The HPT domain containing protein from Vibrio asks a binder to solve a mixed chemical problem. Its helices present aromatic and aliphatic side chains close to acidic and polar ones, so a partner has to cover nonpolar surface while leaving the neighboring polar groups with water or a suitable replacement for it. The binder here is a helical miniprotein of 91 residues.

Target sequence: MIDVDKLSETFDGDDEVVTMILSLYLDENSDIGDKLVGLHQQSNLGELYSLAHTLSGTLSNLCEEETSSLLKTVELDANSGKQSDKAIIDEINVNLSKIEEQITLYLS

Starting binder: SLANAERAKELVEAAKEVEDESERLEIIKRLFLVNITEEIKALIKKAILIARKFKDKAERRREVMETLDELLELVEEDEAREEEEYRRRHQ

A model of the two together, with the target as the first chain:
């Protein structure tokens, strides 16, 4: 889950900035969980690495650490030529759905 | 990664080219979502805060553009490092 209080502190309490950044995240990443699952099913380790690397950093910038850390595990597995356990992918996908719900509620 | 460094560079260049202040700020916010170094993130944060807090329009623009100049330098350095790493891994 995004630590919204910490994200707000990053911008000196300017919650309009937080609102805009979270809205941009949704616009750009709304189907990212399905993409992650698909890449894992295909054993497309090159693209899985790229997606996990990019998304891990994006979530860390939003002060989300749990899912970001799981994505770093997937990134490291893919970089070493290892297919991550499906259980890790499924946990990330559930968390991404919860993050999307968190942001949607915040924006409402 | 090289892809992230290239994306960051493209966004910084786009932010420097737009004249509309609101459009520039939107690009800088998108840049904040890119996976980049902590040094670059600190400058992105600074640019957003300047754009939101400075009240004098001319001074606000100047300070944002100066910060974007610094960002471009760091992003180009990051891109150069990522290109060298990519080339080395794919020889």
């Amino acid at each position: 889950m995004i630590d919204v209080d910490k994200l707000s502190e990053t911008f000196d309490g300017d919650d309009e900035v937080v609102t805009m950044i979270l809205s941009l995240y949704l616009d750009e990443n709304s189907d990212i969980g399905d993409k992650l699952v698909g890449l894992h099913q295909q054993s497309n380790l090159g693209e899985l690495y790229s997606l996990a690397h990019t998304l891990s950093g994006t979530l860390s910038n939003l002060c989300e650490e749990e899912t970001s850390s799981l994505l770093k595990t997937v990134e490291l597995d893919a970089n070493s030529g290892k297919q991550s356990d499906k259980a890790i992918i499924d946990e990330i996908n559930v968390n991404l759905s919860k993050i999307e719900e968190q942001i949607t509620l915040y924006l409402s | 990664s090289l892809a992230n460094a290239e994306r960051a560079k493209e966004l910084v260049e786009a932010a420097k080219e737009v004249e509309d202040e609101s459009e520039r700020l939107e690009i800088i916010k998108r840049l904040f979502l890119v996976n980049i170094t902590e040094e670059i993130k600190a400058l992105i944060k600074k640019a957003i805060l300047i754009a939101r807090k400075f009240k004098d329009k001319a001074e606000r623009r100047r300070e944002v553009m100066e910060t974007l100049d610094e960002l471009l330098e760091l992003v180009e350095e990051d891109e150069a490092r990522e290109e060298e790493e990519y080339r080395r891994r794919h020889q």

Every structure and outcome below reflects how a computational model sees the interface, and none is a laboratory measurement. Each variant is made from, and compared with, the best design so far, called the reference, which at first is the starting binder.

## N35Y

The N35Y mutation, in the loop after the binder's second helix, is expected to leave affinity about the same. Asn35 hydrogen-bonds to the backbone of target His53 and rests against Gly57. Tyr35 gives these up and bonds through its own backbone to target Asn61, while binder Ile36 settles against His53 and Gly57. Farther away, binder Leu49 loses touch with target Asp12. The gains and losses may offset one another, and Asn35 stays.

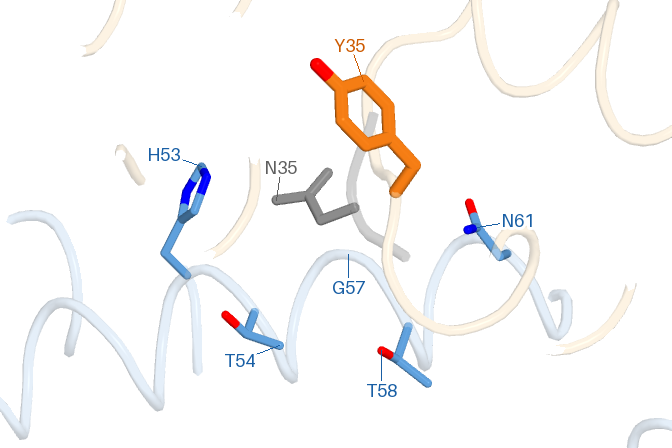
N35Y is shown with the old side chain in gray, the new one in orange, and target His53, Thr54, Gly57, Thr58 and Asn61 in blue. Dashes in these pictures mark polar contacts in a single prediction; the text counts only contacts that most of the models share.

## K45R

With K45R in helix 3, the design is about as likely to bind as the reference, by the model. Lysine and arginine both lie against target Thr10 and Phe11. The exchange keeps a long, positively charged side chain beside an aromatic ring and finds no new partner, and it is not carried forward.

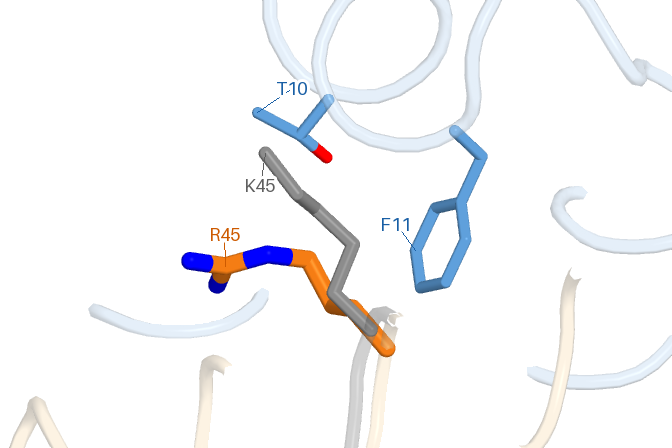
K45R is shown beside target Thr10 and Phe11.

## K53R

Predicted affinity holds steady with K53R, at the end of helix 3. Arginine reproduces the lysine's salt bridge and close contact with target Asp12, although binder Leu49 no longer touches that aspartate. Either positive group seems to suit this acidic target loop, and the reference keeps lysine.

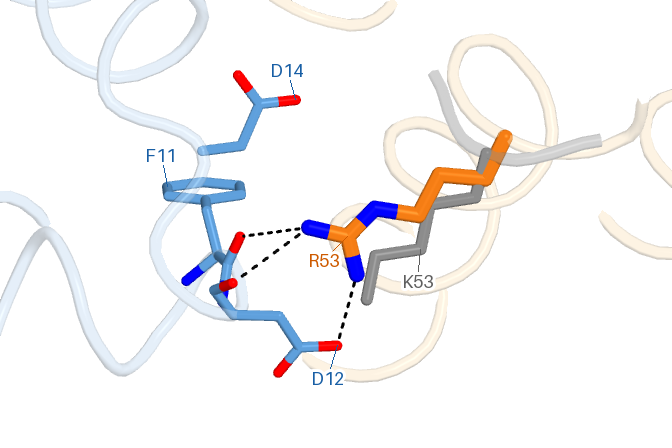
K53R appears with target Phe11, Asp12 and Asp14.

## R7H

R7H, in helix 1, makes no appreciable difference to expected affinity. Arg7 forms a salt bridge with target Glu28, whereas the shorter histidine has no lasting contact with the target. Binder Arg30 also pairs with Glu28, which may explain why the loss is tolerated. The mutation is set aside.

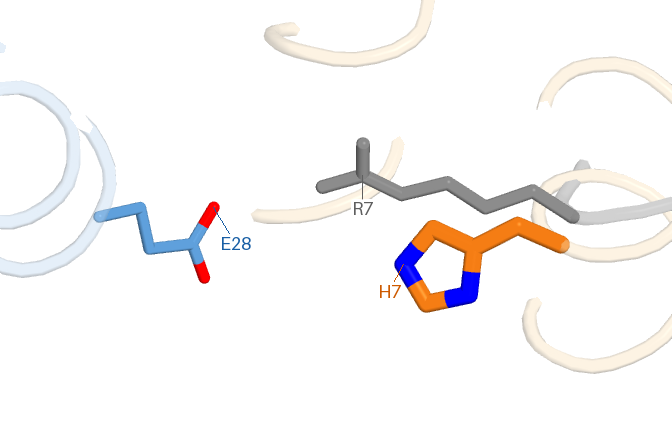
R7H is drawn with target Glu28.

## R89Q

By the model, R89Q leaves the design neither more nor less likely to bind. The position is in helix 4, near the binder's C terminus, and neither side chain engages the target consistently. Removing this charge appears to matter little, and the reference is unchanged.

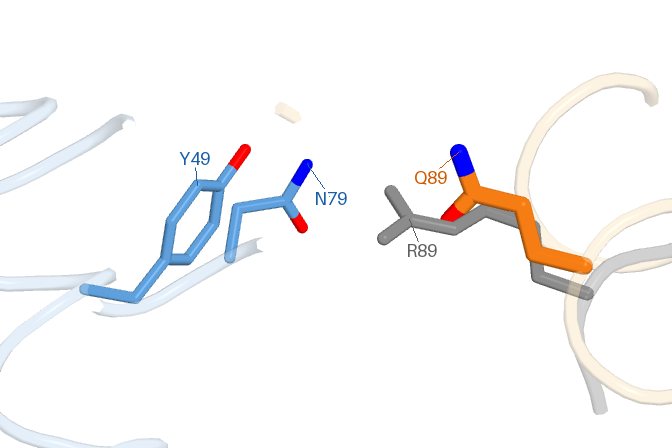
R89Q is shown with target Tyr49 and Asn79.

## F32Q

F32Q, in helix 2, is expected to reduce affinity sharply. Phe32 nestles against target Phe11, Ile21 and Asn61, and its backbone hydrogen-bonds to Asn61. With glutamine, the model cannot place the binder reliably, so there are no new contacts to interpret. A plausible cause is that a polar amide pays to shed water in this largely nonpolar spot and gets little in return. Phenylalanine is retained.

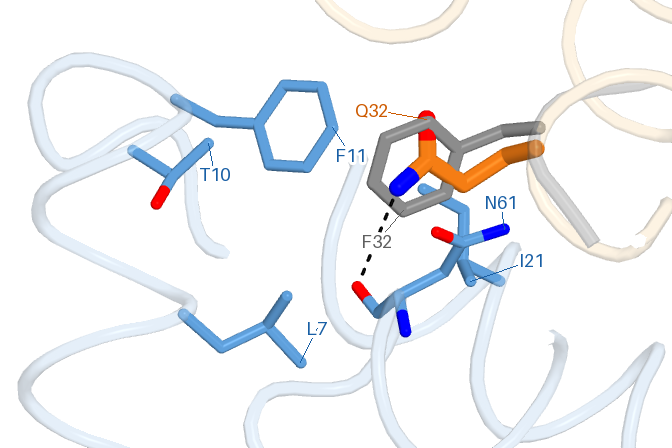
F32Q is shown among target Leu7, Thr10, Phe11, Ile21 and Asn61.

## V34Y

The loop mutation V34Y has little effect on predicted affinity. Val34 contributes a backbone hydrogen bond to target Asn61, while Tyr34 lacks that bond and only grazes target Glu28. Packing is also lost between binder Lys29 and target Ile21, and between binder Lys41 and Asn61. The contacts do not explain why these losses cost so little. Valine stays.

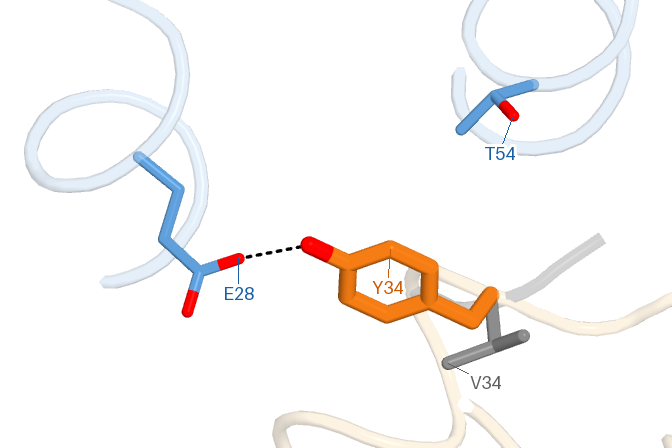
V34Y appears with target Glu28 and Thr54.

## I48W

A binder carrying I48W in helix 3 is far less likely to bind, by the model. Ile48 fits against target Phe11 and Val17, and the tryptophan variant yields no dependable bound arrangement. Both residues are hydrophobic, so the likely difficulty is shape: a broad, rigid indole may not fit where the compact isoleucine does. The mutation is rejected.

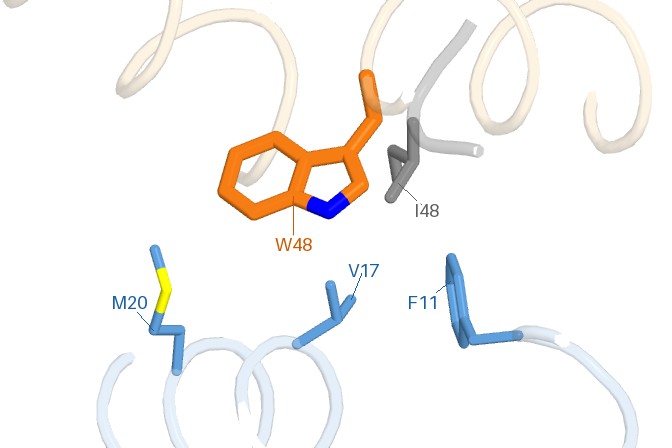
I48W is drawn with target Phe11, Val17 and Met20.

## L49I

Expected affinity is essentially unchanged by L49I, also in helix 3. Leu49 leans on target Phe11 and Asp12, whereas isoleucine, which branches closer to the backbone, just brushes Thr10 and Asp12. Snug packing here seems dispensable, and the reference keeps leucine.

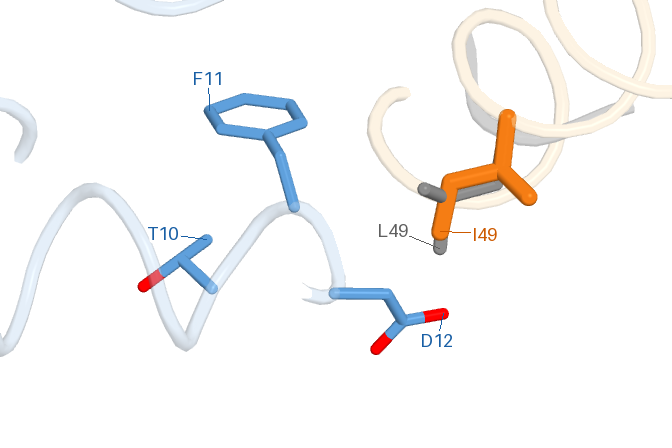
L49I is shown near target Thr10, Phe11 and Asp12.

## K45I

K45I is expected to enhance affinity greatly. Ile45 touches the same target residues as the lysine, Thr10 and Phe11, so a change of partners cannot account for the gain. The likelier reason is chemical: isoleucine can cover the threonine methyl and the phenyl ring without drawing a charge away from water, and it has less flexibility to lose. That reading fits the earlier result with arginine, which is also long and charged. This variant becomes the reference.

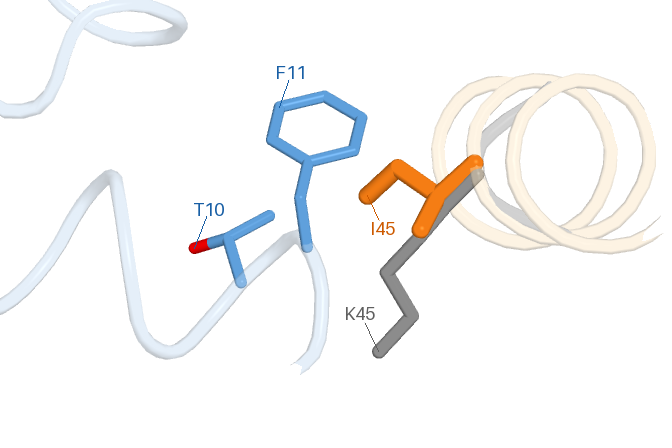
K45I is shown beside target Thr10 and Phe11.

## R52K

Adding R52K in helix 3 makes the design less likely to bind, by the model. Arg52 forms salt bridges with target Asp14 and Glu16 and lies along Glu16, Val17 and Met20. Lysine keeps only the bridge to Glu16 and the contact with Val17. Since the charge is the same, arginine's reach and broad guanidinium group probably matter, letting it span the acidic pair. Arg52 is kept.

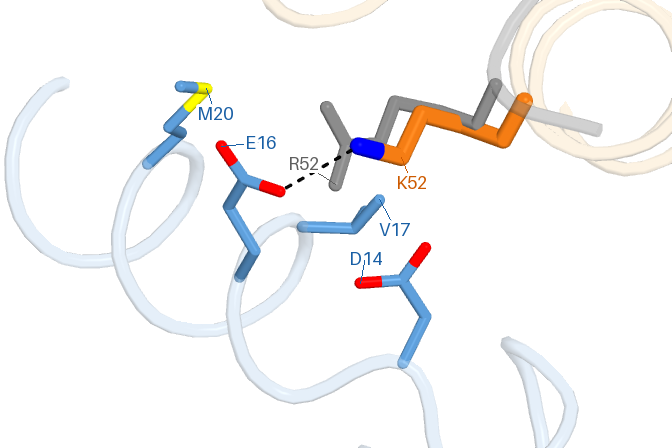
R52K appears with target Asp14, Glu16, Val17 and Met20.

## K29A

In helix 2, K29A is expected to enhance affinity. Lys29 lies across target Met20 and Ile21, a nonpolar surface that offers its charge no partner. Alanine touches only Met20, but binder Leu25 now reaches Met20 too, and binder Glu26 meets target Leu24. Removing the long, charged side chain may let the helix sit closer, although the effects of size and charge cannot be separated here. K29A joins K45I in the reference.

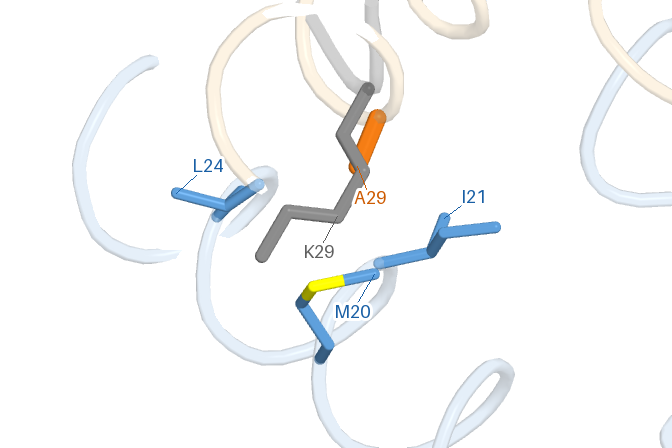
K29A is drawn with target Met20, Ile21 and Leu24.

## F32V

The F32V variant is about as likely to bind as the reference, by the model. Phe32 at this stage contacts target Leu7, Phe11, Ile21 and Asn61. Valine retains only the Ile21 contact and the backbone bond to Asn61, and binder Asn4 loses its hydrogen bond to target His53. Set beside the glutamine result, this suggests that nonpolar character matters more than size. However, glutamine was tested before K45I and K29A, which may cushion changes here. Phe32 stays.

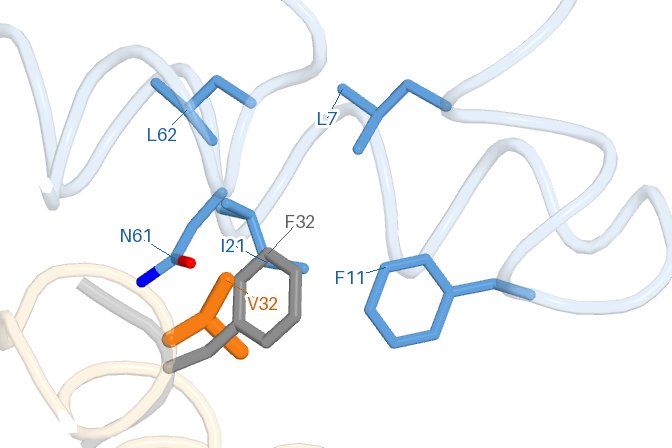
F32V is shown among target Leu7, Phe11, Ile21, Asn61 and Leu62.

## F54V

No real shift in affinity is predicted for F54V, in the loop after helix 3. Neither the ring nor the smaller valine makes a persistent contact with the target, consistent with a position outside the interface. The mutation is not adopted.

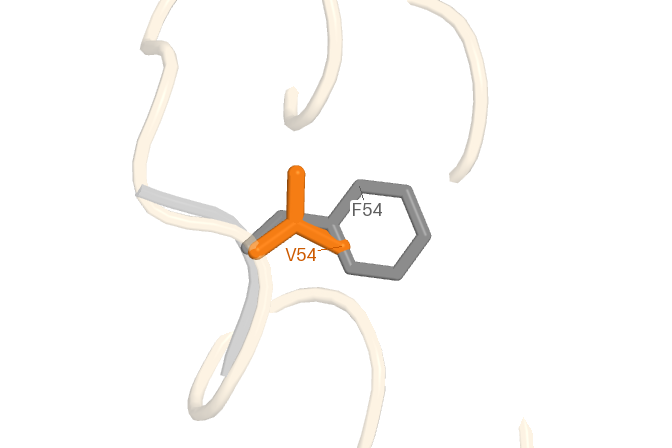
F54V is shown with no target residue close enough to draw.

## E17A

E17A leaves expected affinity where it was. This helix 1 position has no stable target partner as either glutamate or alanine. Dropping a negative charge might seem useful against a site with acidic residues, but no benefit appears at this position, and Glu17 remains.

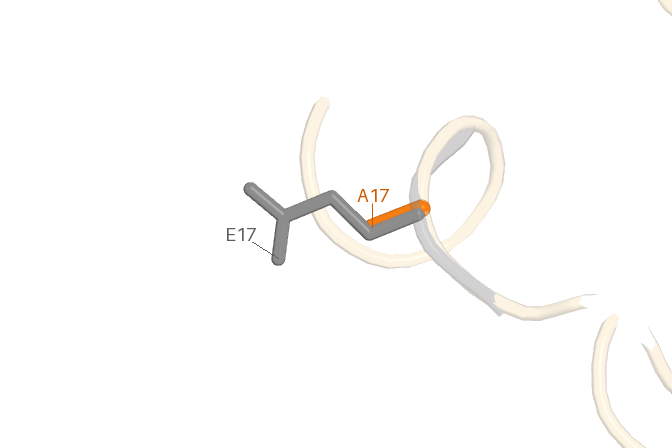
E17A appears alone, as no target residue is near enough to include.

## F32Y

With F32Y, the model finds binding about as likely as before. Tyrosine preserves the contacts with target Phe11, Ile21 and Asn61, along with the backbone bond to Asn61. It adds a hydrogen bond to that residue's backbone and loses the contact with target Leu7. The ring presumably still supplies the nonpolar surface, while the added bond brings no net advantage. The reference keeps phenylalanine.

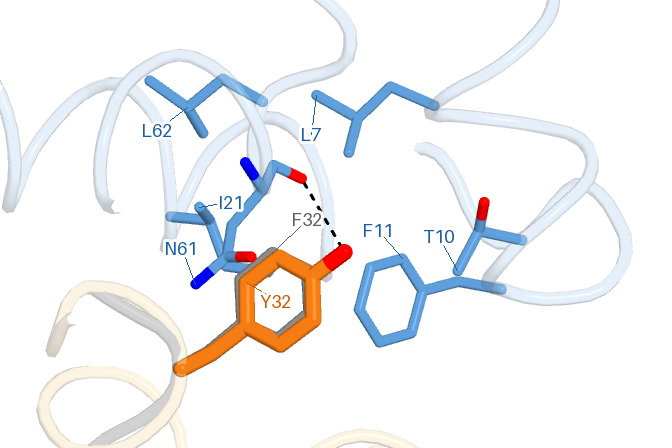
F32Y is drawn with target Leu7, Thr10, Phe11, Ile21, Asn61 and Leu62.

## N4D

N4D, near the start of helix 1, is predicted to be neutral for affinity. Aspartate has nearly the shape of asparagine and likewise hydrogen-bonds to target His53 and Thr54. This polar edge appears to accept an amide or a carboxylate, and Asn4 is retained.

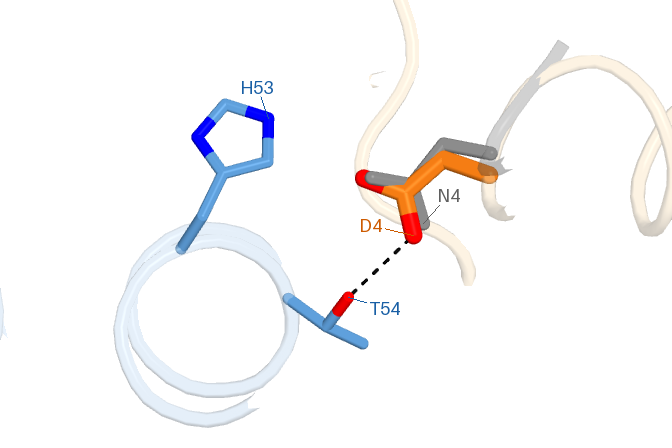
N4D is shown beside target His53 and Thr54.

## L25F

Expected affinity stays about level with L25F in helix 2. Leucine and phenylalanine each rest on target Met20, and the larger ring picks up no further partner. Leucine seems to cover this patch adequately, so the reference stands.

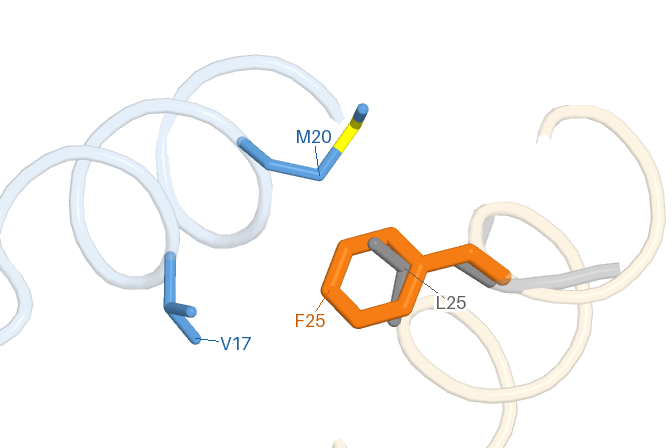
L25F appears with target Val17 and Met20.

## The resulting design

The best design carries K29A and K45I and is far more likely to bind than the starting binder, by the model. Its interface is predicted with confidence.

Final binder: SLANAERAKELVEAAKEVEDESERLEIIARLFLVNITEEIKALIIKAILIARKFKDKAERRREVMETLDELLELVEEDEAREEEEYRRRHQ

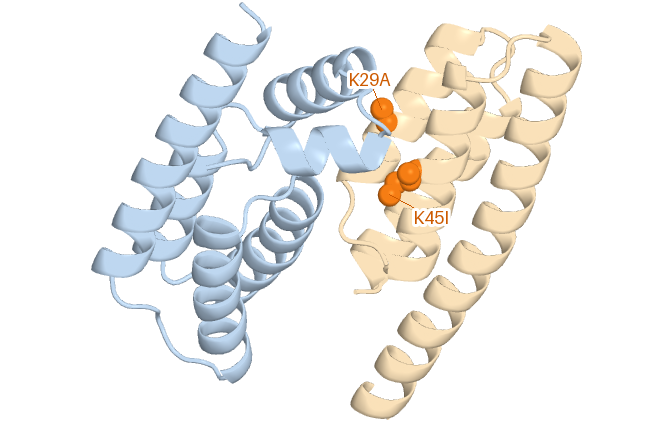
The whole final complex is shown with the target in pale blue, the binder in pale orange, and the changed side chains, Ala29 and Ile45, as orange spheres.

The predictions favor an uncharged, closely fitted center over target Phe11, Val17, Met20 and Ile21. On the binder, that means isoleucine at 45 and 48, a small residue such as alanine at 29, and a largely nonpolar side chain at 32, where phenylalanine, tyrosine and valine fare alike once Ala29 and Ile45 are present. Binder Leu33 extends this surface across target Leu24, Tyr25, Thr58 and Leu62, though no variant tests its importance.

Around that center, the predictions favor positive charge where it meets an acid. Binder Arg52 is preferred over lysine for spanning target Asp14 and Glu16, while either residue serves at 53 opposite target Asp12. The untested binder Arg30 pairs with target Glu28. Hydrogen bonds to target His53, Thr54, Thr58 and Asn61 complete the interface, and the changes tried among them bring no predicted gain, nor do those away from the interface. The choices to avoid are lysine at 29, a long charged side chain at 45, a polar amide at 32, tryptophan's bulk at 48, and trading Arg52 for lysine.